The binder covers a mostly helical surface of its target, where exposed aromatic and aliphatic side chains lie among charged and polar ones. The target is a replicative helicase inhibitor G39P N-terminal domain-containing protein from an unclassified Curtobacterium, and the binder is an 82-residue minibinder.

Target sequence: MDLDETAKLLTVIAAYDNRNVTRETVVVWQQALGHLSLNVAQQAVVLHFKESTEYLKPGHVHAASKRVQDAHDRAARIETQRQAALTPAEITLDRAAHEADVAKWVTYYREHAHER

Starting binder sequence: SSSYSPELQRQIYNIIEVLEMMGPDNKEGVRLFKELLEAIESGDDERAKEAAREASRYVQENFPEPKMRRSLIYILNLVINQ

Computed backbone of the complex, before any changes:
Amino acid sequence: MDLDETAKLLTVIAAYDNRNVTRETVVVWQQALGHLSLNVAQQAVVLHFKESTEYLKPGHVHAASKRVQDAHDRAARIETQRQAALTPAEITLDRAAHEADVAKWVTYYREHAHER
Amino acid sequence: SSSYSPELQRQIYNIIEVLEMMGPDNKEGVRLFKELLEAIESGDDERAKEAAREASRYVQENFPEPKMRRSLIYILNLVINQ
């Protein structure tokens, strides 16, 4: 995360706990969490507020971010194992389904580009 | 020469367009998928596989919607497992 992304994260956090966010807060949090993507860090913040009443510190975001990433990695391994077990007929259907999902996603954004 | 189908190349091009439409927060994804498309077009299969692995890590870490994340990774695995 850069400074602007870190400020966005702290805005989400402040929506939960009403903390005061200063420029110095953004700088210090960016130094602690700058290696994380905003998307992973946002999921980590949501996870923390669902599971804990602790005052959220950068270390909590770091720990929850590892859990988010580990869950994504495990899901990827489970999917790889599922695909490896498919028969040739099942592979053909599985590929067609994924290609159709991508095509729907592409069609949606082409039709709704002006609504961003 | 590239061992990847024209349809796969078209899918990757379409993914790039959507990432651009999604806004500037996706510029790293745009860069990675463009590098992948360039490698495929050049016929450098090992470069294409490496670019697809990097794009897959990006999607896994950064793409929020689980169903589309899975489908994007599936498309990238078609390159990796060629």

All structures and binding outcomes described here come from computational prediction, and none is measured. At the outset, the binder's first helix lies against target V102, W105, V106, Y109 and R110. Its third helix reaches target S37, V40, Q69 and H72, and its fourth runs along the target from R95 to W105. Each step is compared with the working design, the best so far, which is initially the starting binder.

Step 1 swaps Y74S in the binder's fourth helix, and the modelled interaction gets weaker. The tyrosine packs against target Q83, D94, R95 and H98 and hydrogen-bonds to the backbone of R95. Serine keeps a hydroxyl but has neither the ring nor the reach, which probably explains why the variant cannot be placed reliably on the target. The swap is dropped.

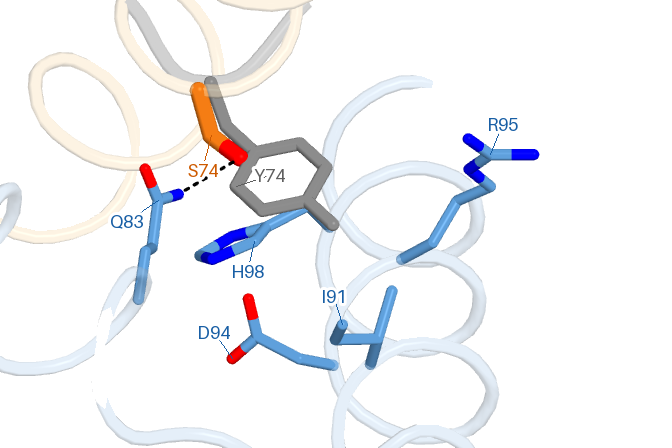
Y74S near target Q83, I91, D94, R95 and H98, with the old side chain in gray, the new one in orange and target residues in blue. Only one of the repeated predictions is pictured each time, with dashes for its possible hydrogen bonds; only those that persist from model to model count as bonds in the text.

Step 2 makes E61K in the third helix, and the modelled interaction becomes much stronger. The glutamate rests against target V40 and Q69, whereas the lysine makes a backbone hydrogen bond to target H72. Elsewhere, binder M22 gains packing with target W105, binder P64 meets target Q43, and binder R69 hydrogen-bonds to target H72. The charge reversal may suit a patch that includes the acidic target D73, and the scattered gains suggest that the whole binder seats better. E61K enters the working design.

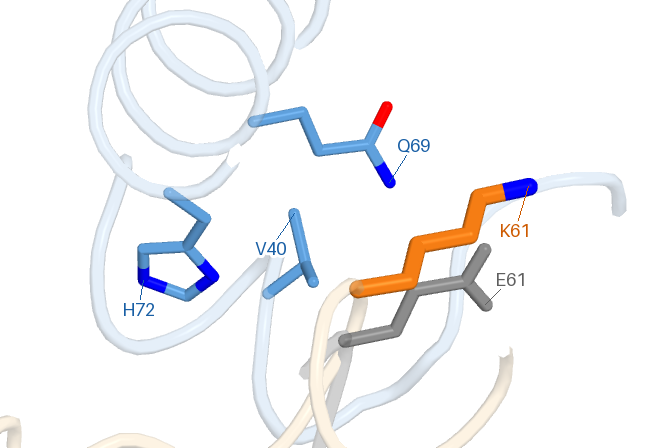
E61K shown with target V40, Q69 and H72.

With E17M+S71E in step 3, the modelled interaction weakens sharply. Binder E17, in the first helix, forms a salt bridge with target R110, and binder S71, in the fourth, hydrogen-bonds to target H98. Methionine cannot supply that polar pairing, while glutamate at 71 brings bulk and negative charge near target D101. Either could account for the uncertain placement of the variant, and neither is kept.

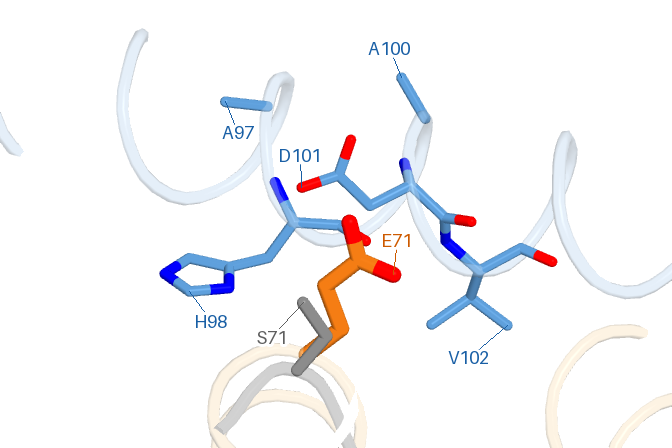
S71E, laid onto the earlier design's pose, with target A97, H98, A100, D101 and V102.

Step 4 tests E17Y alone and gives a far weaker modelled interaction. The salt bridge to target R110 is given up, and no dependable binding arrangement emerges. Tyrosine can in principle stack against arginine, but its rigid ring seems a poor substitute here for a flexible side chain with a polar tip. The working design keeps E17.

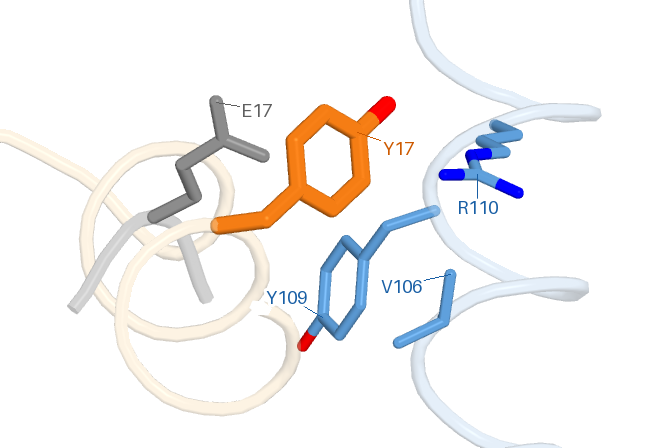
E17Y beside target V106, Y109 and R110.

In step 5, P64N leaves the modelled interaction much weaker. The proline sits in the loop between the binder's third and fourth helices and packs against target Q43. Asparagine removes both the nonpolar ring and its restraint on the backbone, so a looser loop may be why the binder no longer settles convincingly. The proline stays.

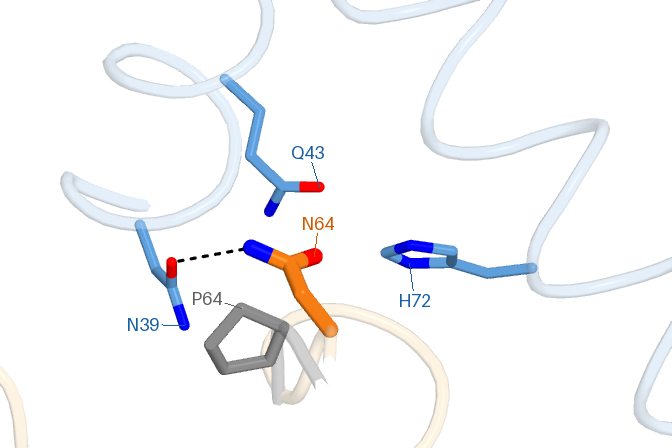
P64N with target N39, Q43 and H72.

Step 6 introduces L78A, and the modelled interaction falls off steeply. Late in the binder's fourth helix, the leucine lies against target R95, whose long aliphatic stem offers a nonpolar surface despite its charged end. Alanine suits a helix but is probably too short to cover that surface. The variant's position on the target is uncertain, and it is set aside.

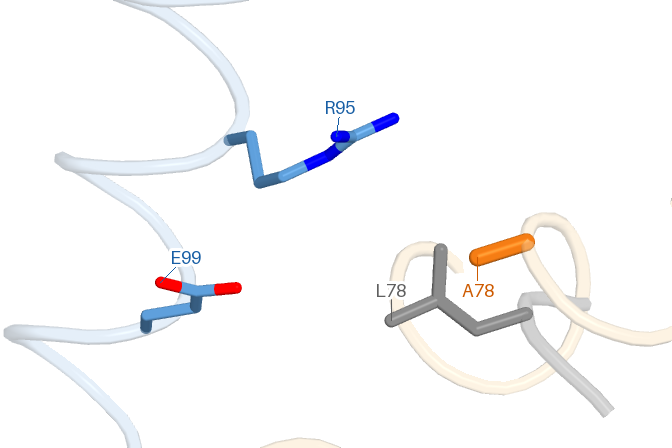
L78A next to target R95 and E99.

The pair N14D+L72Y in step 7 weakens the modelled interaction greatly. Binder N14, in the first helix, packs on target V106 and hydrogen-bonds to R110, while binder L72, in the fourth, lies against target W105. Aspartate could pair with the arginine but would put a charge beside the valine, and tyrosine may crowd the tryptophan. With no reliable arrangement to inspect, these possibilities cannot be separated. Both swaps are discarded.

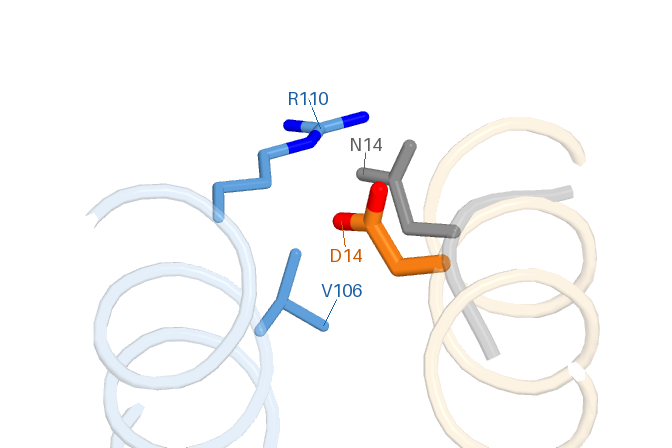
N14D, laid onto the earlier design's pose, with target V106 and R110.

Step 8 combines Q60Y+Y74K, and the modelled interaction is far weaker. In the working design, Q60 of the binder's third helix makes a backbone hydrogen bond to target H72 and also hydrogen-bonds to D73. Tyrosine changes the shape of that polar contact. Lysine at 74, meanwhile, removes the ring lying against target R95 and H98 and puts positive charge near the arginine. The complex is poorly defined, and the pair is not carried forward.

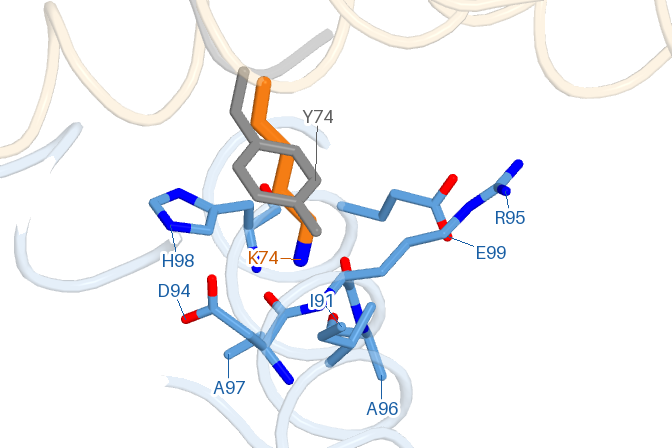
Y74K, laid onto the earlier design's pose, with target I91, D94, R95, A96, A97, H98 and E99.

Step 9 takes Q60Y by itself, and a much weaker modelled interaction results. The binder again lacks a trustworthy placement. A backbone hydrogen bond does not require glutamine, so the likelier causes are the loss of the amide near target D73 or the bulk of the ring. Because this swap suffices for a large loss, step 8 says little about lysine at 74. Q60 remains.

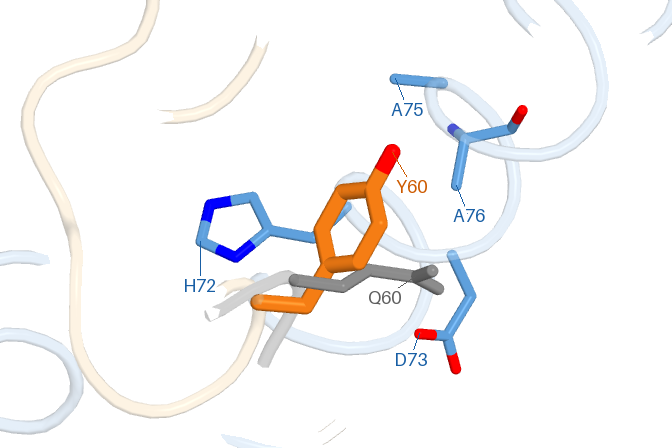
Q60Y alongside target H72, D73, A75 and A76.

Step 10 makes Q11V+M21Y, both in the first helix, and the modelled interaction weakens severely. Binder Q11 only grazes target E99, while binder M21 packs against target Y109. Valine is less favorable in a helix than glutamine, and tyrosine may not adapt to the target ring as flexible methionine does. The variant has no well-supported position, the loss cannot be assigned to either swap, and both are dropped.

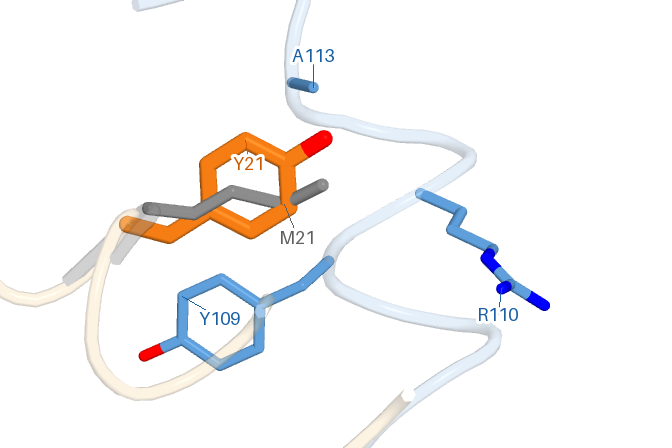
M21Y, laid onto the earlier design's pose, with target Y109, R110 and A113.

After I75T in step 11, the modelled interaction is much weaker. This isoleucine in the binder's fourth helix makes only glancing contact with target E99 and V102, too little to explain why the threonine variant cannot be docked with confidence. A smaller, more polar side chain may disturb the binder's own packing or the nonpolar rim of the interface. I75 is retained.

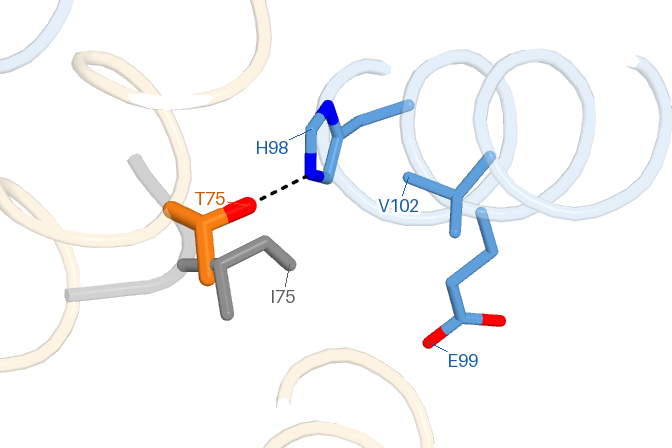
I75T near target H98, E99 and V102.

Step 12 pairs S42A+Y74M and weakens the modelled interaction by a wide margin. Binder S42, in the second helix, has no consistent contact with the target, whereas binder Y74 spans target Q83, D94, R95 and H98. Methionine offers nonpolar bulk without a flat ring or a hydroxyl. That makes it the likelier cause of the ill-defined complex, although the swaps are not separated. Neither is adopted.

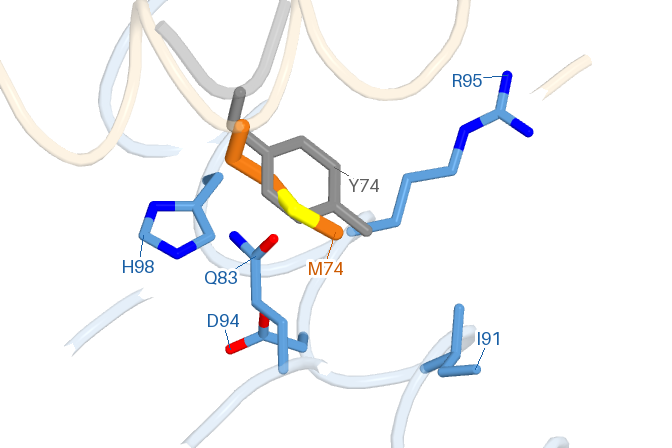
Y74M with target Q83, I91, D94, R95 and H98.

For Y74H in step 13, the modelled interaction is far weaker. Histidine is aromatic and can hydrogen-bond, yet the variant finds no reliable position. Its smaller ring probably cannot both fill the site and reach the backbone of target R95. Together with the serine result, this suggests that the site depends on tyrosine's size and shape, and Y74 stays.

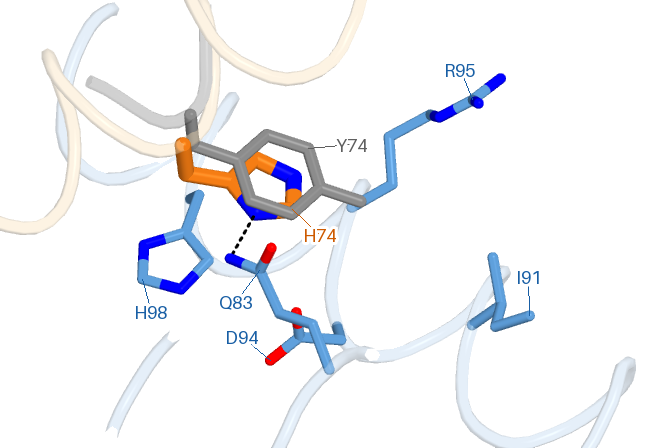
Y74H with target Q83, I91, D94, R95 and H98.

Step 14 makes I16V in the first helix, and the modelled interaction gets stronger. Neither isoleucine nor valine steadily touches the target here, although binder Q11 now packs against target E99, which it previously only grazed. Removing a methyl group may let the helix settle a little differently, but the contacts do not establish the cause. I16V joins E61K in the working design.

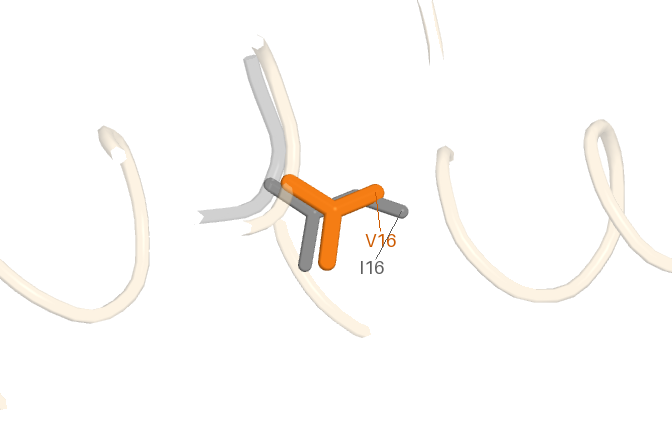
I16V, with no target residue close enough to be drawn.

L78H, in step 15, produces a much weaker modelled interaction. The leucine's packing against target R95 gives way to an uncertain arrangement. Histidine has ample size but is flat and polar, so this result and the alanine result together suggest a need for nonpolar bulk at this position. The leucine is kept.

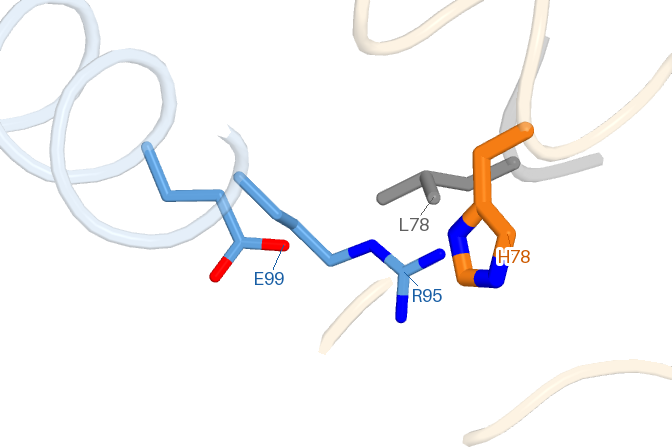
L78H next to target R95 and E99.

Step 16 applies K61E, restoring the starting residue, and the modelled interaction weakens substantially. The lysine makes backbone hydrogen bonds to target Q69 and H72, while the glutamate makes one to target S37. Binder P64 loses its packing with target Q43, and binder M22 gains a backbone hydrogen bond to target R116. These shifts suggest that the residue at 61 influences how the whole binder sits, consistent with step 2. The working design keeps K61.

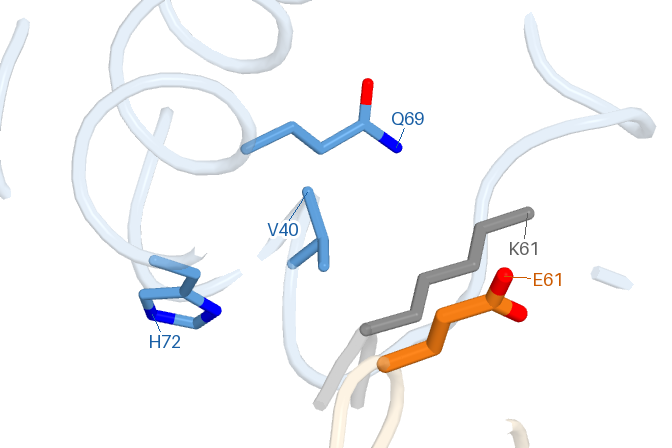
K61E shown with target V40, Q69 and H72.

Step 17 brings Y4F+E17Q, and the modelled interaction strengthens. Binder position 4, in the N-terminal loop, has no steady target contact with either residue. At 17, the salt bridge with target R110 becomes a hydrogen bond. Binder D25 gains packing with target L38, binder N26 a hydrogen bond to target N39, and binder K27 a salt bridge with target D2. In exchange, binder Q11 loses its packing with target E99, and binder Y74 loses its packing with target D94 and its bond to the R95 backbone.

Glutamine keeps glutamate's length and a polar tip, which may be why it is tolerated where tyrosine is not. The gain cannot be credited to either swap alone, and both are carried forward.

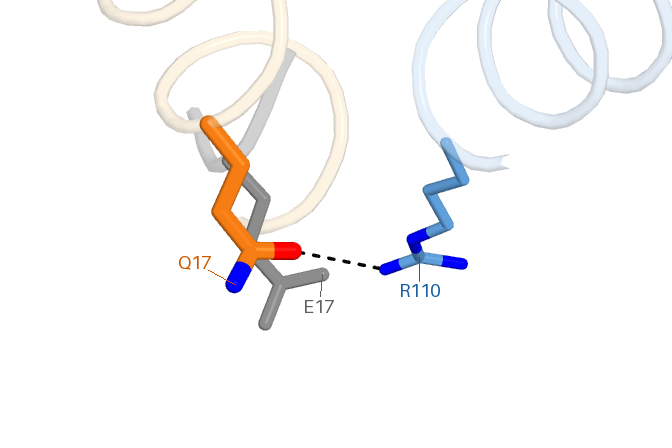
E17Q with target R110.

The best design overall carries Y4F+I16V+E17Q+E61K. Its modelled interaction is far stronger than that of the starting binder, and its interface is predicted with confidence.

Final binder sequence: SSSFSPELQRQIYNIVQVLEMMGPDNKEGVRLFKELLEAIESGDDERAKEAAREASRYVQKNFPEPKMRRSLIYILNLVINQ

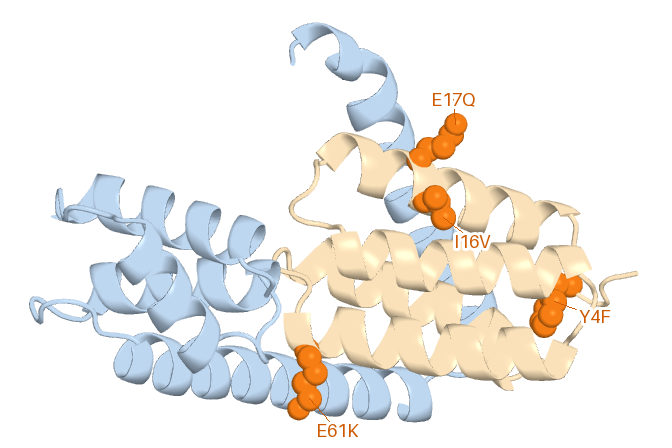
The final complex, with the target in pale blue, the binder in pale orange and side chains that differ from the start as orange spheres.

Against this target, the predictions favor a nonpolar center bordered by polar contacts. Binder I15, V18, L19, M21, M22, F63, M68 and L72 cover the patch formed by target V102, W105, V106 and Y109, though none is tested alone. Beside it, target R110 takes hydrogen bonds from binder N14 and Q17, so a negative charge at 17 appears unnecessary. Along the fourth helix, the preference is for tyrosine at 74 against target Q83, R95 and H98, leucine at 78 against R95, and isoleucine at 75. Binder S71 hydrogen-bonds to target H98, and binder K67 pairs with target D101.

Around target Q69, H72 and D73, the predictions favor glutamine at binder position 60 and lysine at 61, which forms a salt bridge with D73 in the final design. Proline is preferred at 64, against target Q43. Away from the interface, valine is favored over isoleucine at 16, for reasons that remain unclear. The predictions argue against glutamate at 61, tyrosine at 17 or 60, asparagine at 64, and smaller or more polar side chains at 74, 75 and 78.